Interviewer: We start with an antibody Fv against a phage associated protein from Neisseria.

The target sequence is MNELISRINRFGARAKDEQSLLLKVGEICRDAAATWTTRKSESINHTAFTFTVKKDGLKEKVMIVL

The starting design is VH: QVQLQESGPGLVKPSETLSLTCTVSGGSVNPNKNSWGWIRQPPGKGLEWIGSIYIRGFTLYNPSLKSRVTISVDTSKNQFSLKMNSMTAADTAVYYCARYGVLGASGNVEIFLDDVDYWGQGTLVTVSS VL: QSALTQPPSVSGAPGQRVAISCTGSSALNFEDMNFHWYQQLPRTAPKLLIYGDNRRPSGVPDRFSGSQSGTSASLVITGLQPEDEADYFCQSFDSNSFSHVFGTGTKVTVL

Folding the sequences together gives this model.
């Protein structure tokens, strides 16, 4: 779990657009045999995604703000 | 060691705007480090989330309050604030400022637990003519 | 509005076990939610008691425990003490509405 979240964190910190973010998080989770869900919220200035990542009975939440 | 202290008026007239400030000590208010919120409790009733501010200044508001609420941060004073327009008697409550639990934040990313790990002591706001 | 429902009150004698349920509506995505619990002593601010379903902050006695199963979260107090008489709230974040949700609250009475 920690390595998986660290990879998402490193990519998310540089993410610039929705499409590349979703593709890369999906790829990272697939490589780690993890499942994930996402939800999007928009404001005037930003778009936020929450990702719920599950592996081996653990779940972690990551918010990425574009 | 983190301490939160609400300040602002205890009495507000109907239709006026409430302005509250939370002063943070023992930590940084910077939304790239910590996430902050406002929660209220009408006398003898339950807790109601008002809104929150997260990484990059992204804000969420309770949908029932969203049209009249603004949350902001002043990093130079290490404070965050609540502005709530069009106050009515139904808005009489104890108002708490809050810090959310965060496992880490960097760039665009926040790993969050969404619990409130520190509460202010609360300030009663009464809406009355 | 999504609500988390708790029993209005529970009671027990000193030394007994009490449990408080926190049940969500079908609109909530419970599997993606972590549940937190707060103790509110009379005329004081709430205090974090349990976070991440079952984790205790430093200084919280081990007689407090939490769990989640299905569409319900639970707080258990064993060895009930007179100082445990307080209001207890569950809380989570609903990703569908992007909202923090508090439970309706439970008063624990020590007999």
């Amino acid at each position: 779990m920690n390595e998986l979240i660290s990879r998402i964190n490193r990519f998310g910190a540089r993410a610039k657009d929705e499409q590349s973010l979703l593709l890369k998080v999906g790829e990272i989770c697939r490589d780690a045999a993890a499942t994930w869900t996402t939800r999007k919220s928009e404001s005037i200035n930003h778009t936020a995604f929450t990702f719920t990542v599950k592996k081996d009975g653990l779940k972690e939440k990551v918010m990425i703000v574009l | 060691q983190v301490q939160l202290q609400e300040s602002g008026p205890g009495l507000v007239k109907p239709s006026e705007t409430l302005s509250l400030t939370c002063t943070v000590s023992g930590g940084s208010v910077n939304p790239n480090k910590n996430s902050w919120g406002w929660i209220r409790q009408p006398p003898g009733k339950g807790l109601e989330w008002i809104g929150s501010i997260y990484i990059r200044g992204f804000t969420l508001y309770n949908p029932s309050l969203k049209s009249r609420v603004t949350i902001s941060v002043d990093t130079s004073k290490n404070q965050f604030s609540l502005k709530m327009n069009s106050m009515t008697a139904a808005d009489t409550a104890v108002y708490y400022c809050a810090r959310y639990g965060v496992l880490g934040a960097s760039g665009n990313v926040e790993i969050f637990l969404d619990d409130v790990d520190y509460w202010g002591q609360g300030t009663l706001v009464t809406v009355s003519s | 509005q999504s609500a988390l429902t708790q029993p209005p009150s529970v009671s027990g004698a000193p030394g007994q076990r009490v449990a408080i349920s926190c049940t969500g509506s079908s609109a909530l995505n419970f599997e993606d939610m972590n549940f937190h619990w707060y103790q509110q002593l009379p005329r004081t601010a709430p205090k974090l008691l349990i976070y991440g379903d079952n984790r205790r902050p430093s200084g919280v006695p081990d007689r407090f425990s939490g769990s989640q199963s299905g569409t319900s979260a639970s707080l258990v107090i064993t060895g009930l003490q007179p100082e445990d008489e307080a209001d207890y709230f569950c809380q989570s974040f609903d990703s569908n509405s992007f909202s923090h949700v508090f439970g309706t609250g439970t008063k624990v009475t020590v007999l």

How does it sit?

Designer: Every structure and outcome here is computed from a modelled interface, not measured. Numbering is sequential along each chain. Binder residues carry HC or LC, for heavy or light chain, and the rest are the target's.

The third heavy loop pairs its backbone with the strand bearing Lys61, Met63 and Val65, and touches the helix at Asn9, Gly12 and Ala13. HC Phe58 lies against Ser41, Ser43, Ala48 and Val65, while acidic binder residues meet Lys54 and Lys61.

Interviewer: What does LC Phe98Leu do?

Designer: It ranks far higher and is carried forward. The ring spans Arg39, Lys40, Ser41 and Thr50, whereas leucine rests on Arg39. Meanwhile HC Phe58 gains Glu42, His46 and Met63, so the smaller side chain may let the heavy chain settle closer.

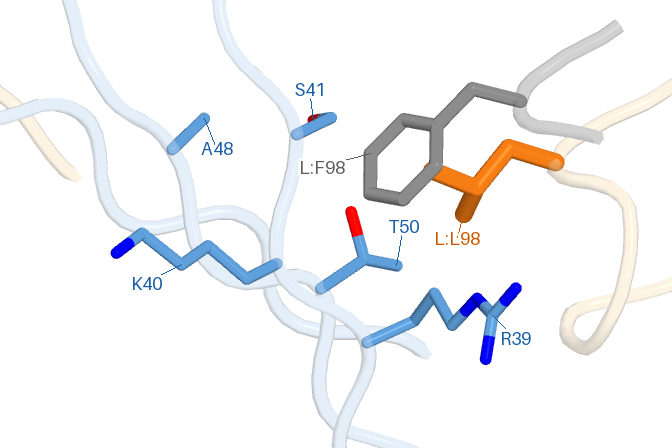
LC Phe98Leu near Arg39, Ser41 and Thr50, with the old side chain gray, the new one orange and target residues blue. Only one of the repeated predictions is pictured each time, with dashes for its possible hydrogen bonds; the text goes by what most predictions agree on, which may be fewer bonds.

Interviewer: What about HC Asn108Asp + LC Leu98Val?

Designer: The pair ranks far lower than the best design so far. Asparagine hydrogen bonds to the backbone of Gly12 and Val65, but aspartate finds no stable contact. Valine leaves Arg39 and only grazes Ser41. This trial alone cannot divide the blame.

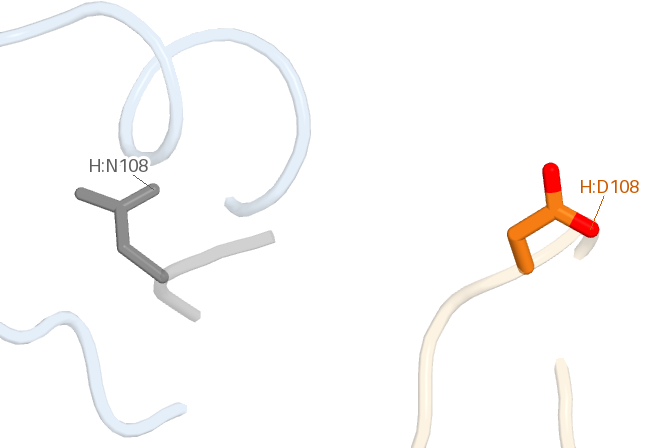
HC Asn108Asp, with the old binder laid onto the new pose.

Interviewer: And HC Asn108Asp alone?

Designer: That is predicted to be very damaging by itself. The same hydrogen bonds vanish, and HC Val109 loses Gly12. Aspartate lacks asparagine's side-chain donor, and its charge probably sits poorly beside backbone carbonyls.

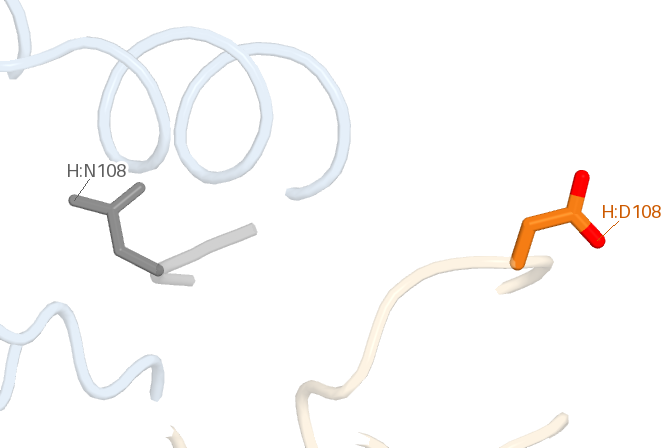
HC Asn108Asp alone, with the old binder superimposed on the new pose.

Interviewer: How does HC Phe58Leu fare?

Designer: It ranks far lower. Phenylalanine covers a broad patch including Ser41, His46, Ala48, Met63 and Val65. The variant cannot be placed reliably, so I can only infer that the flat ring helps anchor the binder.

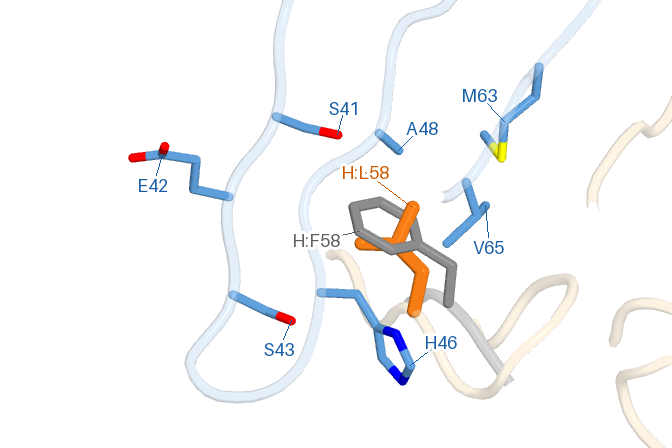
HC Phe58Leu beside Ser41, His46, Ala48, Met63 and Val65.

Interviewer: What happens with HC Asn108Arg?

Designer: It is predicted to be advantageous and joins the best design so far. Arginine keeps the backbone pairing with Val65 and the hydrogen bond to Gly12, and adds bonds to the backbone of Ala13 and Ala15. A long, positive donor plausibly suits the carbonyls exposed where the helix ends.

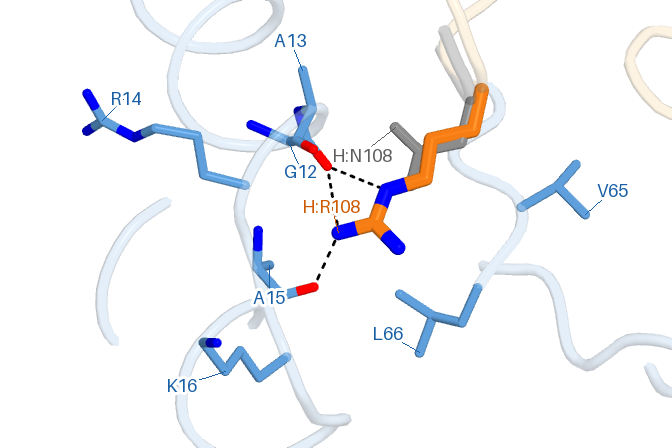
HC Asn108Arg with Gly12, Ala13, Ala15 and Val65.

Interviewer: And HC Phe58Leu on this background?

Designer: It ranks lower. Leucine holds His46, Ala48 and Met63 but gives up Ser41, Glu42, Ser43 and Val65, and HC Arg56 loses its hydrogen bond to Val65. Leucine seems too small for this patch.

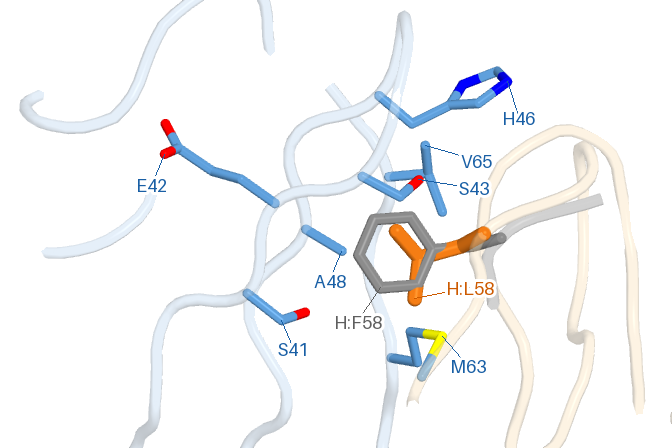
HC Phe58Leu with Ser41, Glu42, Ser43, His46, Ala48 and Met63.

Interviewer: What comes of HC Val109Leu + LC Ser95Ala?

Designer: Together they are predicted to be very damaging. Leucine reaches Ile8, Ala13 and Val62 but leaves Gly12, and HC Arg108 loses its bond there too. Alanine removes serine's hydrogen bond to Thr52. Crowding at the helix, the missing hydroxyl or both could be responsible.

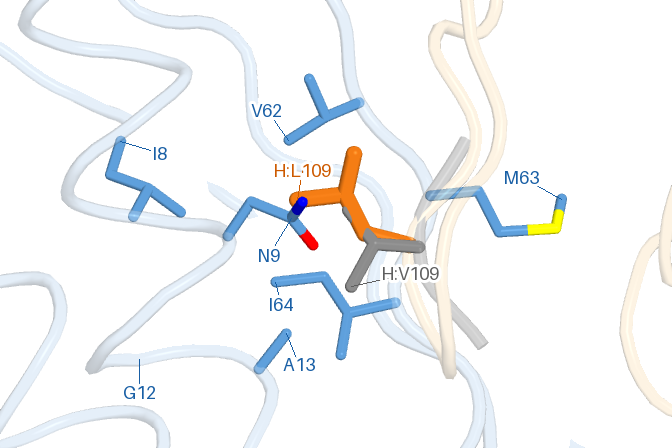
HC Val109Leu among Ile8, Asn9, Gly12, Ala13, Val62 and Ile64.

Interviewer: How about HC Phe58Leu + HC Arg108Phe?

Designer: That combination ranks far lower. It removes both the broad ring and the donors facing the helix end. No trustworthy pose emerges, so the new contacts are unknown.

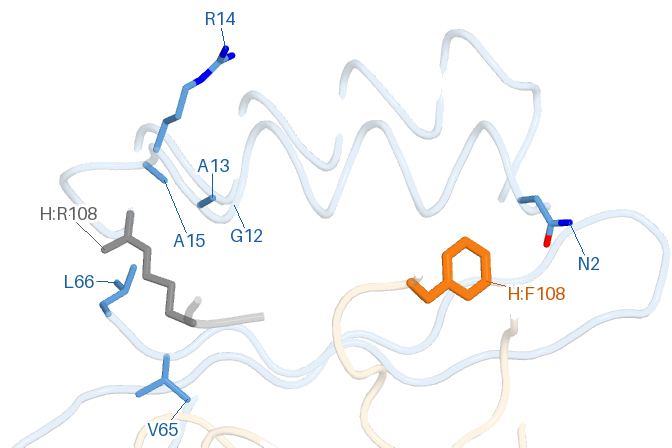
HC Arg108Phe near Gly12, Ala13, Ala15 and Val65, with the variant laid onto the earlier design's pose.

Interviewer: Where does LC Phe93Leu land?

Designer: It ranks about the same and is not kept. The ring only brushes Thr50 and Lys61, while leucine packs against Lys61. HC Asp114 gains a salt bridge to that lysine, but light chain hydrogen bonds to Lys61 and Thr52 disappear, perhaps an even trade.

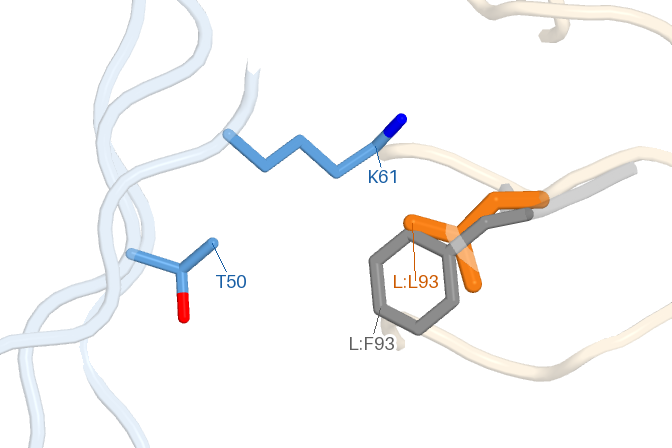
LC Phe93Leu beside Thr50 and Lys61.

Interviewer: And HC Glu110Leu + HC Ile111Thr?

Designer: This pair ranks far higher, and both edits are carried forward. HC Leu110 keeps glutamate's backbone pairing with Met63. Threonine retains isoleucine's contact with Ile5, drops Val62 and adds a hydrogen bond to Asn9. HC Val109 also gains Ala13, and HC Phe112 gains Thr50. The new bond may help, as may shedding a charge, but neither edit is tested alone.

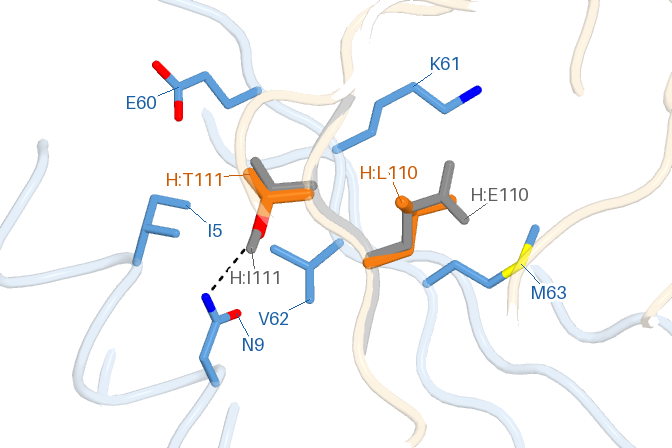
HC Glu110Leu + HC Ile111Thr with Ile5, Asn9, Val62 and Met63.

Interviewer: What does HC Asp114Leu do?

Designer: It is predicted to be very damaging. Leucine still touches Lys61 but cannot form aspartate's salt bridge, and HC Thr111 loses Ile5. Packing apparently cannot replace the charge pairing.

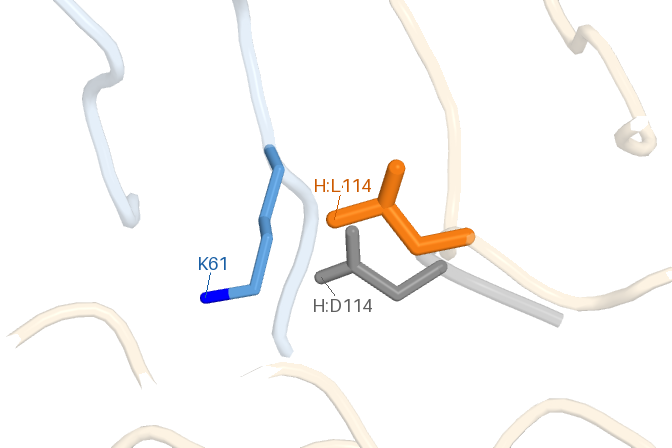
HC Asp114Leu beside Lys61.

Interviewer: And HC Asp114Pro?

Designer: Proline ranks lower than the best design so far. It also forfeits the salt bridge and scarcely reaches Lys61, while HC Phe112 loses Thr50 and Val62. The contacts do not explain why it costs less than leucine.

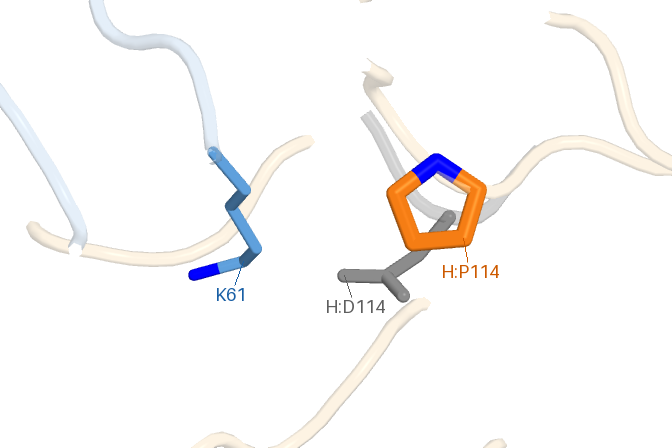
HC Asp114Pro beside Lys61.

Interviewer: How does HC Arg108Phe fare alone?

Designer: It ranks far lower. Arginine's bonds to the helix end and Val65 go, the ring finds no lasting contact, and HC Thr111 loses its bond to Asn9. Bulk without donors seems unsuited here.

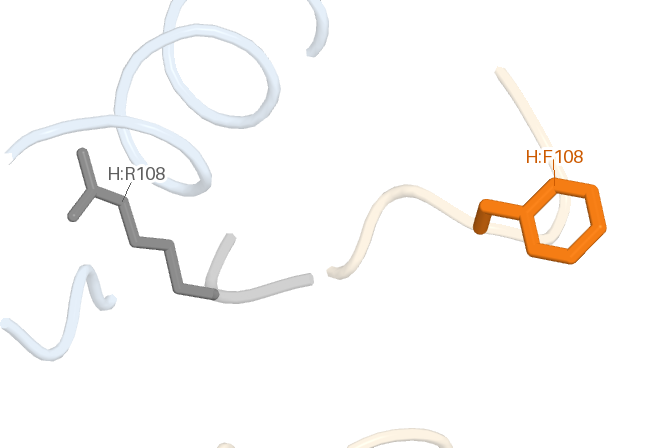
HC Arg108Phe, with the old binder laid onto the new pose.

Interviewer: What about HC Ile55Phe + LC Asn34Trp?

Designer: The pair is predicted to be very damaging. Phenylalanine firms up a marginal contact with Val65, and tryptophan spreads over Thr52, Lys59, Glu60 and Lys61. However, asparagine's hydrogen bond to the Lys59 backbone is gone, and HC Arg56 loses its His46 packing and Val65 bond. Added bulk may displace polar contacts, though neither edit can be singled out.

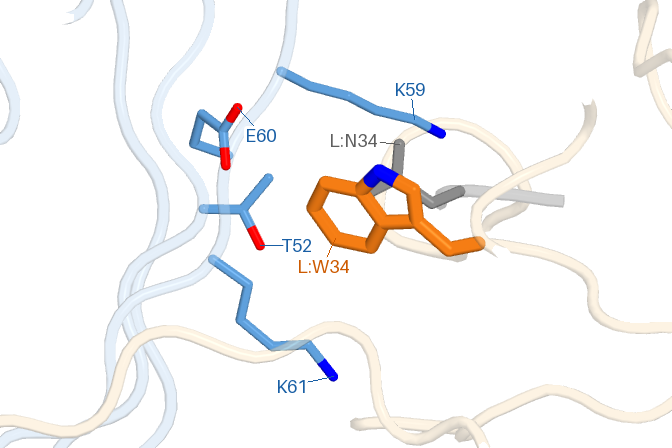
LC Asn34Trp with Thr52, Lys59, Glu60 and Lys61.

Interviewer: And HC Arg108Val?

Designer: Valine ranks far lower. The backbone pairing with Val65 survives, but the bonds to Gly12, Ala13 and Ala15 do not, suggesting that strand pairing is only part of this position's job.

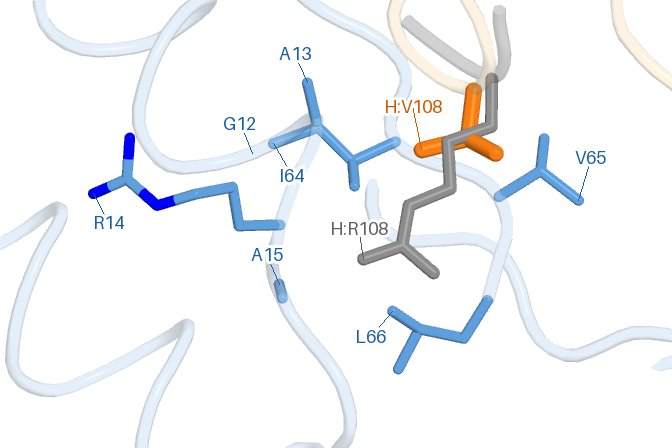
HC Arg108Val near Gly12, Ala13, Ala15 and Val65.

Interviewer: What happens with HC Thr111His?

Designer: It is predicted to be tolerated, ranking about level, so threonine stays. Histidine keeps Ile5 and hydrogen bonds to Glu60 instead of Asn9. One polar partner may substitute for the other.

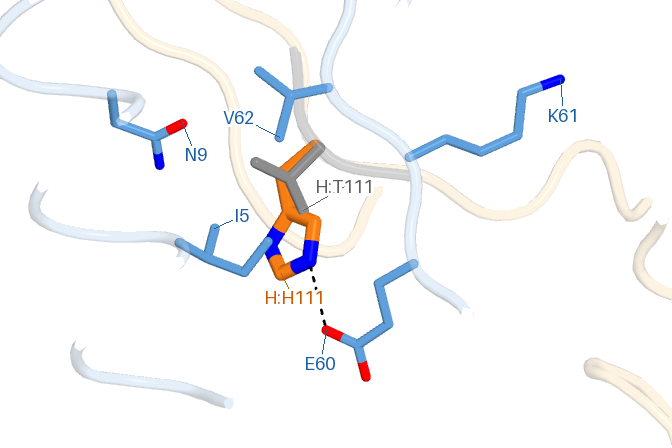
HC Thr111His with Ile5, Asn9 and Glu60.

Interviewer: How about HC Leu60Asp?

Designer: The ranking is essentially unchanged, and the edit is not kept. A glancing contact with Ser41 gives way to a salt bridge with Arg39. Losses of packing elsewhere, at Val65, Ile5 and Val62, may offset it.

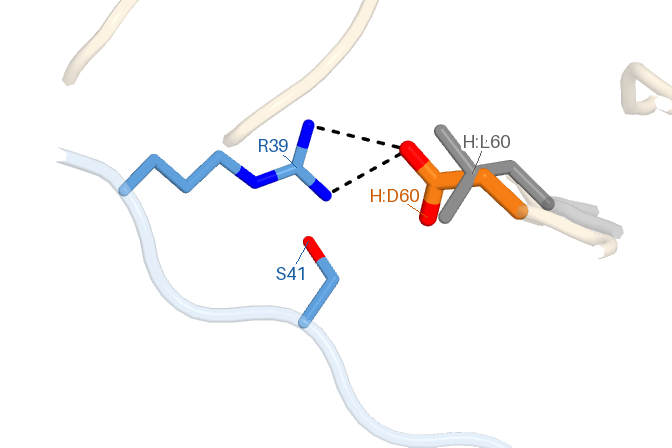
HC Leu60Asp beside Arg39 and Ser41.

Interviewer: Which design is best overall?

Designer: The one with LC Phe98Leu + HC Asn108Arg + HC Glu110Leu + HC Ile111Thr. It ranks far higher than the start, and its interface is predicted with confidence.

Its sequence is VH: QVQLQESGPGLVKPSETLSLTCTVSGGSVNPNKNSWGWIRQPPGKGLEWIGSIYIRGFTLYNPSLKSRVTISVDTSKNQFSLKMNSMTAADTAVYYCARYGVLGASGRVLTFLDDVDYWGQGTLVTVSS VL: QSALTQPPSVSGAPGQRVAISCTGSSALNFEDMNFHWYQQLPRTAPKLLIYGDNRRPSGVPDRFSGSQSGTSASLVITGLQPEDEADYFCQSFDSNSLSHVFGTGTKVTVL

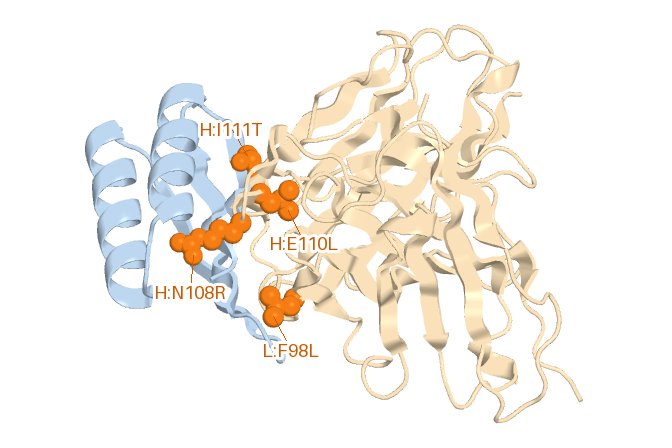
The whole final complex, with the target pale blue, the binder pale orange and side chains that differ from the start as orange spheres.

Interviewer: So what does this target want from a binder?

Designer: The predictions favor a loop that pairs its backbone with Val65, Met63 and Lys61, here through HC Arg108, HC Leu110 and HC Phe112. Around it, they favor a hydrogen bond donor at HC 108 for the helix end, with arginine the best tried, a broad aromatic ring at HC 58, and an acid at HC 114 facing Lys61. Leucine is preferred to phenylalanine at LC 98. Alongside HC Leu110, threonine and histidine serve about equally at HC 111, each touching Ile5 and finding a polar partner.

They argue against acidic or hydrophobic side chains at HC 108, shrinking HC Phe58 and removing the charge of HC Asp114. Enlarging HC Ile55, HC Val109 or LC Asn34 also calls for caution, though those edits appear only in pairs: there, extra packing comes with lost hydrogen bonds and much weaker predicted binding.